# Side-chain swaps in a nanobody designed against an Smr/MutS family protein

The target is an Smr/MutS family protein from Bacteria candidate phyla, possibly a single domain of it.

Target sequence: MSRLKLDLHPIFNQGKSISQELGHVINEAIEKKIKLVEIIPGKGSGQLRRKVIKFLDQPHIKSKYHRIEIDEKNHGRIFVHFKF

Starting nanobody, numbered sequentially along the chain: QVQLVESGGGLVQAGGSLRLSCAASGSISSMATMGWYRQAPGKQRELVAAILGNLPPTYADSVKGRFTLSRDNAKNTVYLQMNSLKPEDTAVYYCNVWDDDEYWGQGTQVTVSS

This is the structural model for those sequences.
Amino acid sequence: MSRLKLDLHPIFNQGKSISQELGHVINEAIEKKIKLVEIIPGKGSGQLRRKVIKFLDQPHIKSKYHRIEIDEKNHGRIFVHFKF
Amino acid sequence: QVQLVESGGGLVQAGGSLRLSCAASGSISSMATMGWYRQAPGKQRELVAAILGNLPPTYADSVKGRFTLSRDNAKNTVYLQMNSLKPEDTAVYYCNVWDDDEYWGQGTQVTVSS
Repeated sequence: MSRLKLDLHPIFNQGKSISQELGHVINEAIEKKIKLVEIIPGKGSGQLRRKVIKFLDQPHIKSKYHRIEIDEKNHGRIFVHFKF
Repeated sequence: QVQLVESGGGLVQAGGSLRLSCAASGSISSMATMGWYRQAPGKQRELVAAILGNLPPTYADSVKGRFTLSRDNAKNTVYLQMNSLKPEDTAVYYCNVWDDDEYWGQGTQVTVSS
């Protein structure tokens, strides 16, 4: 099963836009009809994980995917499931 | 930091049209989301329309076919063309931008009379 993986830890450390990278990965999943996106916010205070959850909770983003899964035990990984 | 300047609200008769605009000052990413929410008295704030990057806009079901969202990236401005207005469209309309953080405009009143 193909999936996209986005590791936000290196992006955050380089000062790059999180919104840009999240937008790109969602767009790529839709364009390529990839059913699963795995987002890795990394360890820390949970700030980055909260930003990801807030991004995904926007109604116009929410309408684009089927459901999310949050793996609280595994560094707060977030799985976004699509149906096409 | 991002500041939002809204314009275009007002009073209009049912069946009429209005065009809202929202200009974002400062730098925003090309994949920032921009859009409009509205809140009528006694109701929760609801999405009207929003756009993520170059993807097609998302519209609330109640406005599809009547409202058109467009984005001018050169001006960091989003426009909401509202046609065939109905009294139920009466609300305060808020510009919303999400670019790492969430930003809201002050709101502009739209009143549609019968």

All structures are computed rather than measured, and each change in binding is a prediction drawn from the modelled interface.

## 1. A32V/T33S

This double swap in CDR1 is predicted to improve binding over the starting nanobody. Ala32 has no lasting contact, whereas Val32 just reaches target Ser19. Thr33 rests against target His60, while the smaller Ser33 hydrogen-bonds to both Gln58 and His60. Binder Leu52 also gains nonpolar contact with target Ile26 and Phe55. Either swap could be responsible, and both enter the working design.

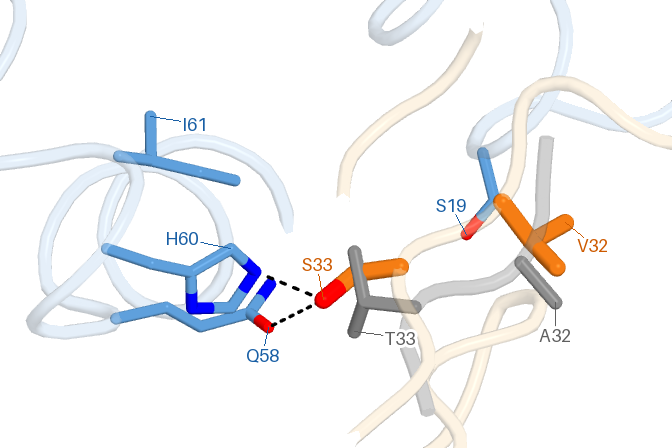
A32V and T33S near target Ser19, Gln58, His60 and Ile61, with old side chains gray, new ones orange and target residues blue. The close-ups each come from a single predicted structure, whose polar contacts are dashed; the text goes by what most predictions agree on, which may be fewer bonds.

## 2. T58N

T58N, in CDR2, leaves predicted binding about the same. Asn58 keeps the threonine's contact with target His60 and adds hydrogen bonds to Ser63 and Lys64. Losses elsewhere, including the contact between binder Leu52 and target Phe55, may offset these bonds. The working design keeps Thr58.

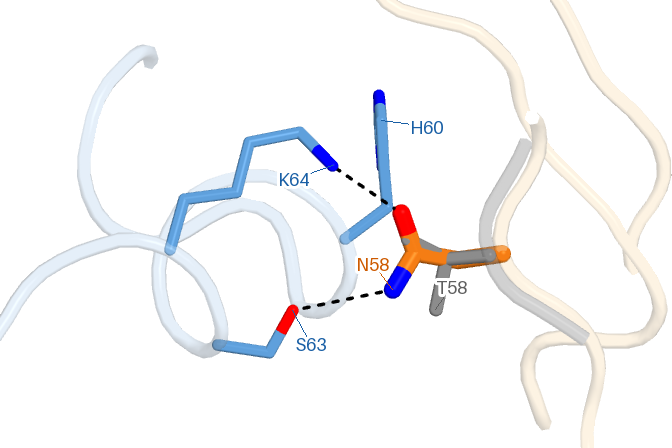
T58N with target His60, Ser63 and Lys64.

## 3. S29N/S33E

This CDR1 mutant is predicted to bind worse. Ser29 hydrogen-bonds to target Gln20, but Asn29 only grazes Ser17. Glu33 still bonds to target His60 and loses the bond to Gln58, perhaps because it is too long to sit where serine does. The pair alone cannot show which change matters, and neither is kept.

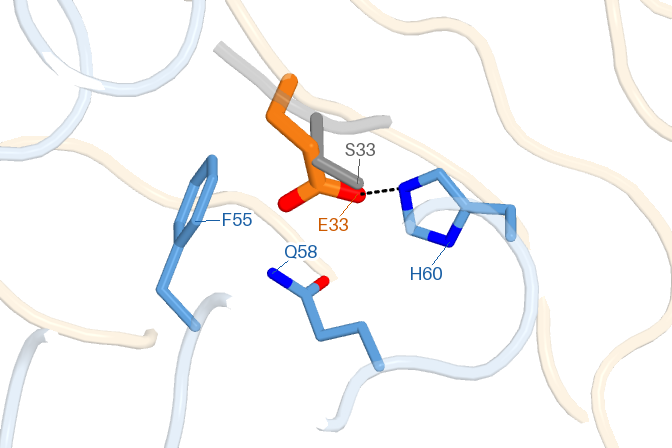
S33E with target Phe55, Gln58 and His60.

## 4. N96D

Predicted binding is essentially unchanged by N96D in CDR3. Asn96 only brushes target Gln58, and Asp96 has no persistent partner. The position seems peripheral enough to accept a negative charge, but the swap is not adopted.

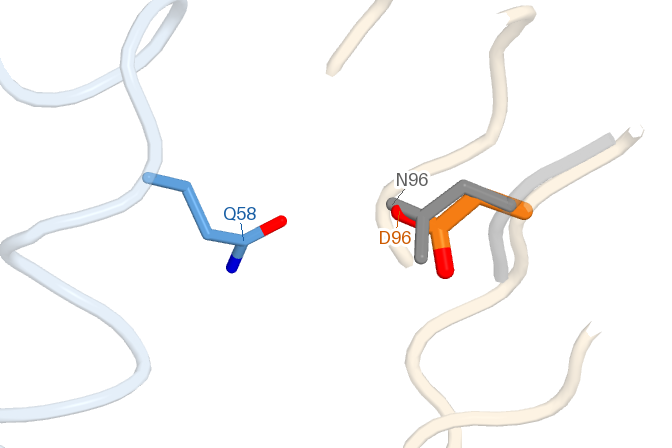
N96D with target Gln58.

## 5. P56N

The CDR2 mutant P56N comes out level in the prediction. Pro56 lies at the limit of contact with target Lys64, and Asn56 hydrogen-bonds to that lysine through its backbone. In CDR3, Trp98 gains a bond to target Gln58 but loses contact with Phe55. These exchanges bring no net benefit, so Pro56 stays.

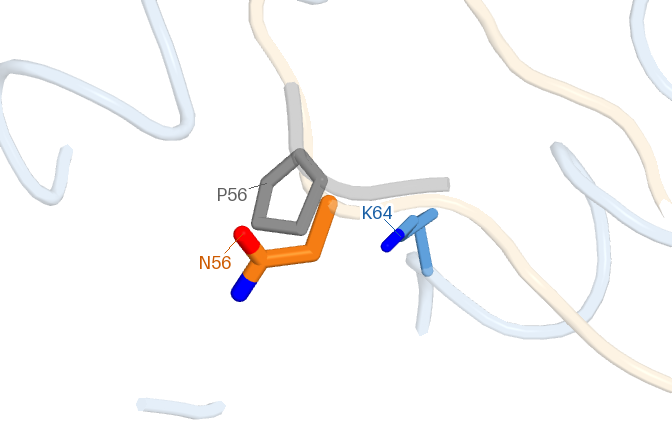
P56N with target Lys64.

## 6. L52S/N96T

Pairing L52S in CDR2 with N96T in CDR3 is predicted to impair binding severely. The mutant cannot be placed reliably on the target, so its contacts are unknown. In the working design, Leu52 lies against target Ile26, Phe55 and Ile61, a hydrophobic patch that a small polar serine would cover poorly. Since Asn96 is marginal and tolerates aspartate, losing the leucine is the likelier cause, though it is not tested alone. Both swaps are discarded.

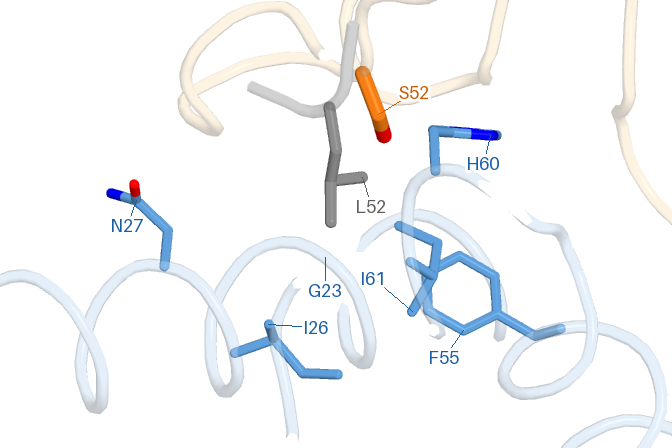
L52S with target Gly23, Ile26, Asn27, Phe55, His60 and Ile61.

## 7. S29N

On its own, S29N in CDR1 is computed to be neutral. Asn29 stays against target Gln20 without the serine's hydrogen bond, so that bond appears dispensable. This points to Glu33, alone or in combination, as the source of the setback in mutant 3. Ser29 is retained.

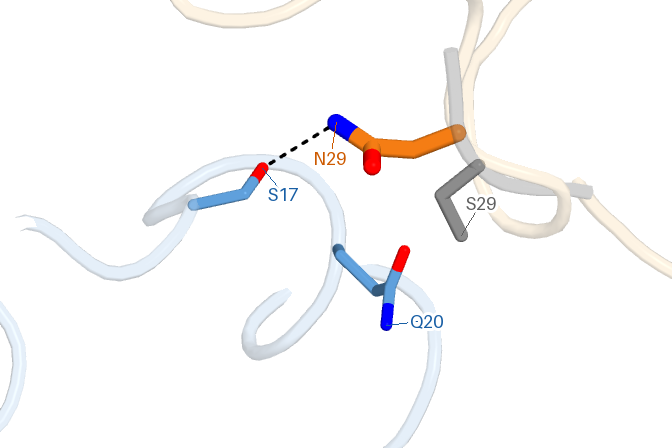
S29N with target Ser17 and Gln20.

## 8. G53F

G53F, in CDR2, is predicted to bind better. Gly53 hardly reaches target Asn27, whereas the new ring lies against helical Gly23 and His24. A helix glycine leaves room for a flat side chain to approach closely, which may explain the gain. CDR1 contacts also shift: Val32 settles against target Ser19, Gln20 and Phe55, while binder Ser29 and Met31 lose contacts. Phe53 joins the working design.

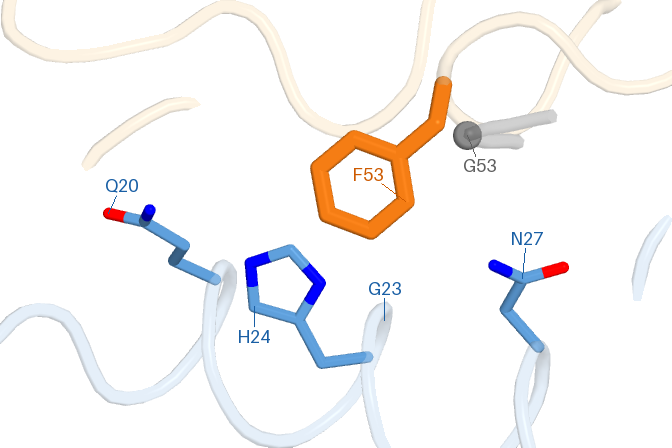
G53F with target Gln20, Gly23, His24 and Asn27.

## 9. L55T

The CDR2 swap L55T comes out ahead in the prediction. Leu55 leans on target Asn27, while Thr55 only skims Asn27 and Lys64. A smaller, more polar residue may suit this polar edge and let the nanobody seat differently: Leu52 now reaches target Lys64, and Asp100 in CDR3 gains hydrogen bonds to target Ser17 and Ser19. Thr55 is carried forward.

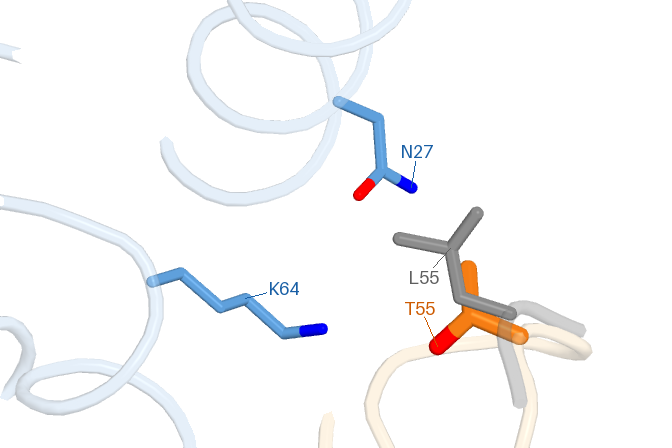
L55T with target Asn27 and Lys64.

## 10. M34V

M34V, in CDR1, makes no appreciable difference to predicted binding. Neither side chain engages the target. Binder Asp100 loses its recent bonds to target Ser17 and Ser19, which suggests that they do not by themselves explain the preceding gain. Met34 remains.

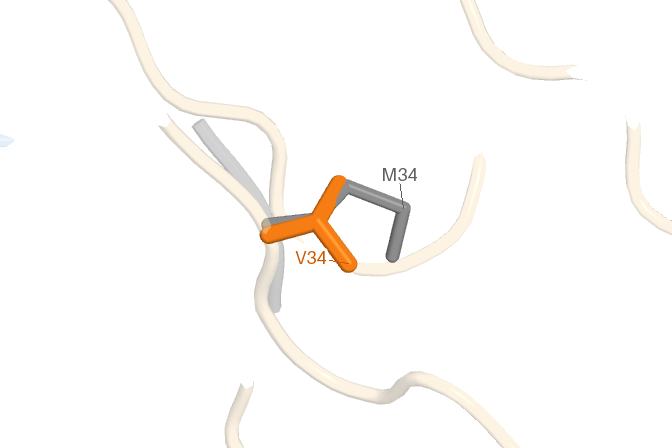
M34V, with no target residue near enough to be drawn.

## 11. F53Y/D101W

Combining F53Y in CDR2 with D101W in CDR3 is computed to be unfavorable. Phe53 covers target Gln20, Gly23 and His24; Tyr53 stays on Gly23 and hydrogen-bonds to the Gln20 backbone, but leaves His24. Trp101 lies against target Lys51 in place of the aspartate's salt bridge. Poorer ring placement, the lost charge or the added bulk could each contribute, and neither swap is kept.

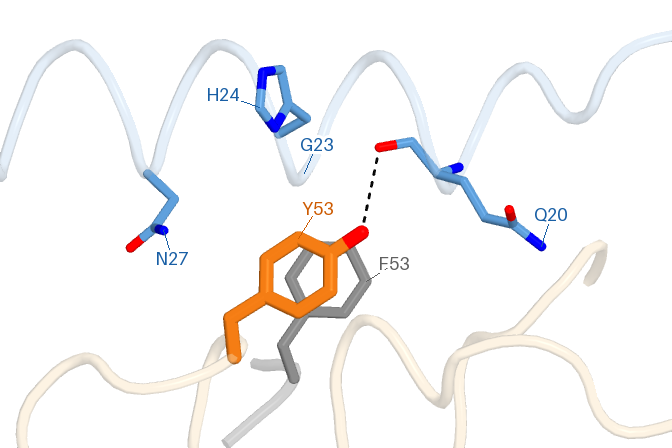
F53Y with target Gln20, Gly23, His24 and Asn27.

## 12. V32L

The CDR1 mutant V32L is predicted to bind much worse. Leu32 meets the same target residues as valine, Ser19, Gln20 and Phe55, so the contacts do not explain the drop. The longer, differently branched side chain may fit poorly in a confined space. Val32 stays.

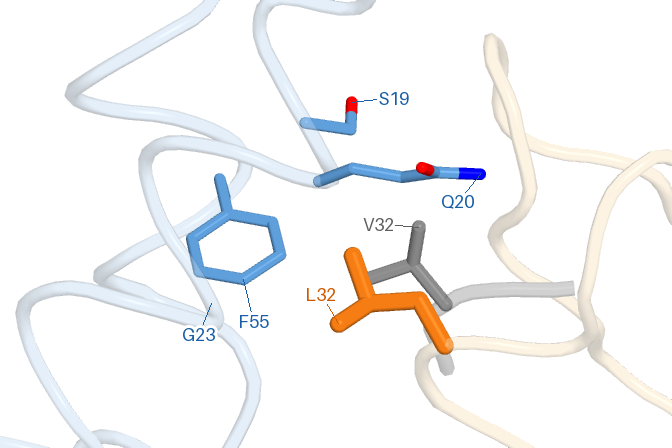
V32L with target Ser19, Gln20, Gly23 and Phe55.

## 13. T58V

With T58V in CDR2, predicted binding holds steady. Valine has nearly the shape of threonine and rests against target His60 in the same way, so the hydroxyl appears unnecessary. The working design is unchanged.

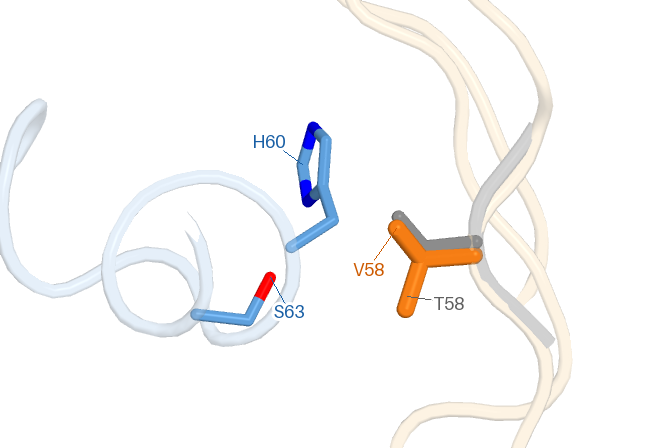
T58V with target His60 and Ser63.

## 14. I51M

I51M, in CDR2, is computed to be favorable. Both residues make only glancing contact with target His60, and the contacts offer no explanation. The unbranched methionine might act indirectly, by adjusting the loop that presents Leu52 and Phe53. Met51 becomes part of the working design.

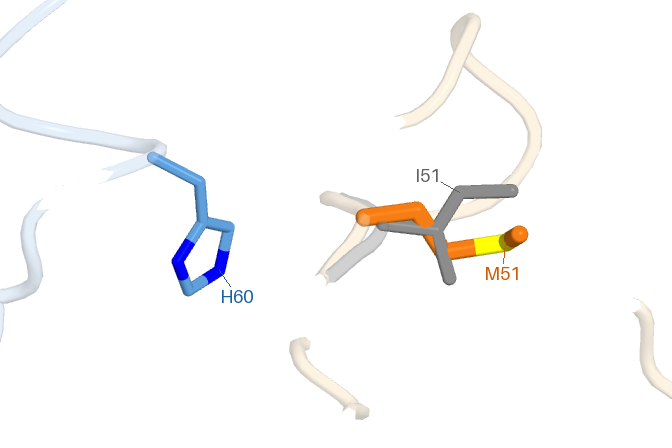
I51M with target His60.

## 15. T58N

Made in the updated CDR2, T58N again has no clear effect on predicted binding. Like threonine, Asn58 sits against target His60, this time without added hydrogen bonds. Binder Asp101 loses its salt bridge to target Lys51 at no evident cost. Thr58 is retained.

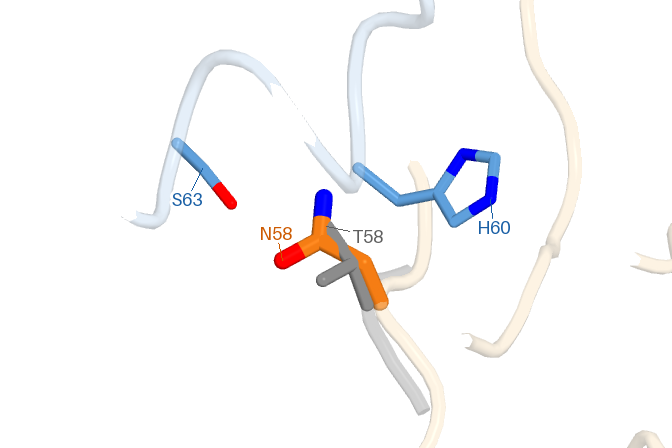
T58N with target His60 and Ser63.

## 16. S33N

S33N, in CDR1, comes out far behind in the prediction. Like glutamate earlier, asparagine bonds to target His60 and presses against it, but forfeits the serine's bond to Gln58. Framework Tyr37 also loses contact with target Pro59, and binder Asp99 loses its backbone bond to target Ser19. Losses this widespread suggest that the larger side chain disturbs the seating of the nanobody. Ser33 stays.

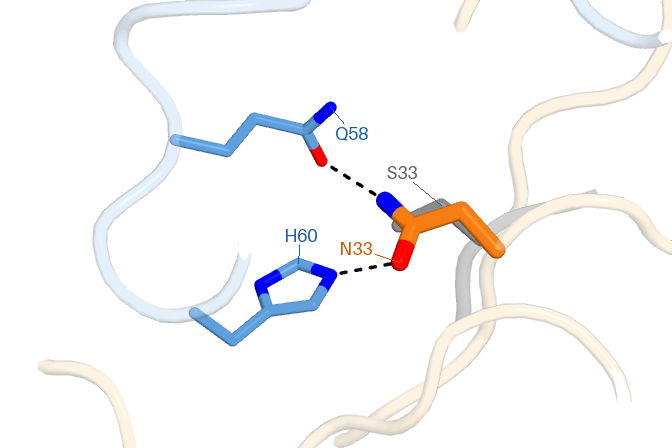
S33N with target Gln58 and His60.

## 17. V32A

Reverting this CDR1 position to alanine is predicted to impair binding sharply. Ala32 falls short of target Ser19, Gln20 and Phe55, all of which valine reaches. Together with the leucine mutant, this suggests a space that must be filled but accepts little extra bulk. Val32 is kept.

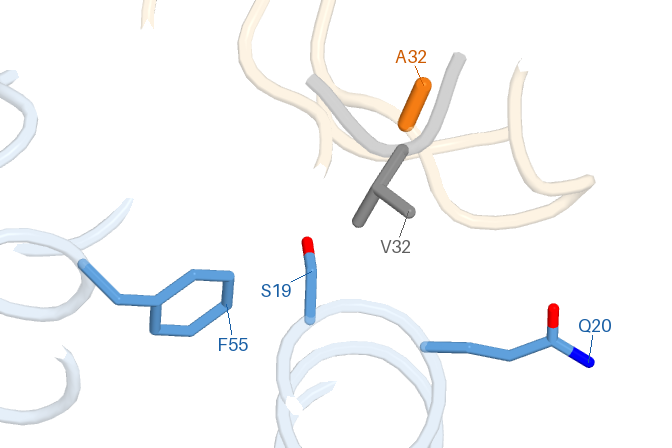
V32A with target Ser19, Gln20 and Phe55.

## 18. D99N

The CDR3 swap D99N is neutral in the prediction. Both residues hydrogen-bond to target Ser19 through their backbone, which probably makes the side-chain charge unimportant. Binder Ser30 gains a backbone bond to target Gln20, and the salt bridge from Asp101 to target Lys51 again lapses. The swap is not adopted.

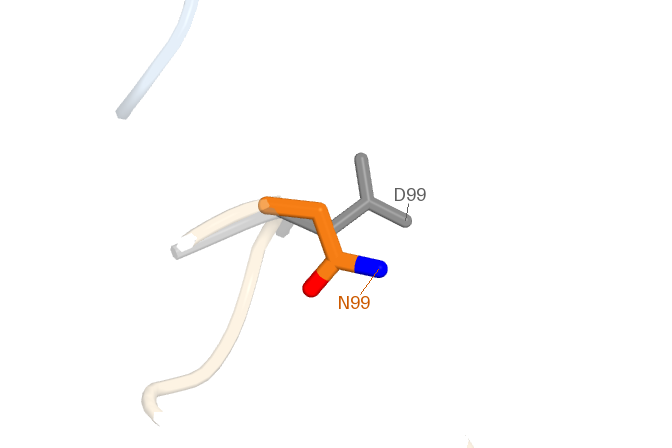
D99N, with no target residue near enough to be drawn.

## 19. I28V/T58N

I28V in CDR1 with T58N in CDR2 is predicted to bind about as well as the working design. Neither Ile28 nor Val28 has a lasting partner on the target. Asn58 preserves the contact with target His60 and adds a hydrogen bond to Ser63, again without a net gain. Neither swap is carried forward.

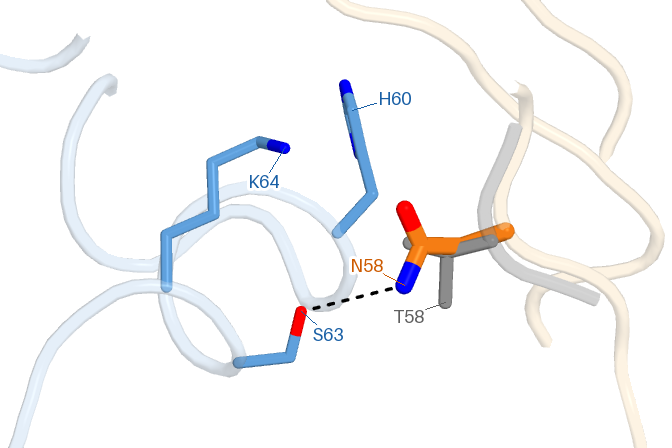
T58N with target His60, Ser63 and Lys64.

## Final design

The best design is mutant 14, which carries A32V/T33S/I51M/G53F/L55T. It is predicted to bind far better than the starting nanobody, and its interface is modelled with confidence.

Final sequence: QVQLVESGGGLVQAGGSLRLSCAASGSISSMVSMGWYRQAPGKQRELVAAMLFNTPPTYADSVKGRFTLSRDNAKNTVYLQMNSLKPEDTAVYYCNVWDDDEYWGQGTQVTVSS

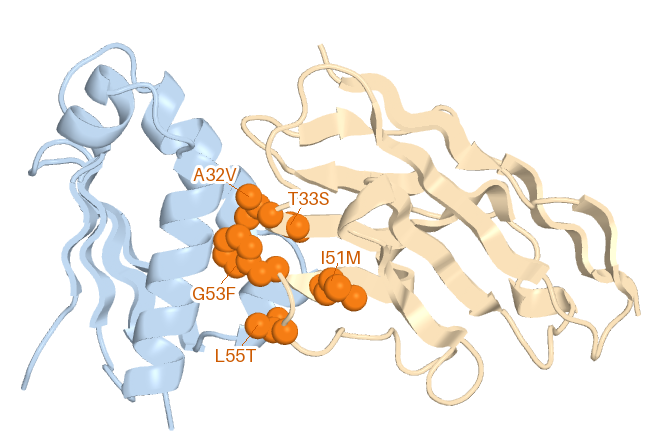
The final complex, with the target pale blue, the binder pale orange and side chains that differ from the start as orange spheres.

## What the target wants from a binder

The predictions favor closely fitted side chains in CDR1 and CDR2. Binder position 32 calls for valine against target Ser19, Gln20 and Phe55, and position 33 for a serine that bonds to both Gln58 and His60. Hydrophobic Leu52 appears important beside target Gly23, Ile61 and Lys64, and Phe53 suits the helix surface at Gln20, Gly23 and His24. Threonine is preferred to leucine at binder position 55, and methionine to isoleucine at 51, the latter for no visible reason.

Around these, binder Tyr37 and Leu47 meet target Pro59, while Ala50 and Thr58 meet His60. In CDR3, Trp98 lies against target Lys54, Phe55 and Gln58, and Asp101 and Glu102 pair with Lys51 and Lys54. Most of these surrounding positions are untested, and the Lys51 salt bridge comes and goes with little predicted effect.

The predictions argue against alanine or leucine at binder position 32 and against asparagine, and probably glutamate, at 33. Serine at 52 and the F53Y/D101W pair are also best avoided, although that evidence comes only from double mutants. Extra hydrogen bonds from positions 56 and 58 bring no computed benefit, so the predictions favor getting side-chain size and shape to fit at the center over adding polar contacts at the rim.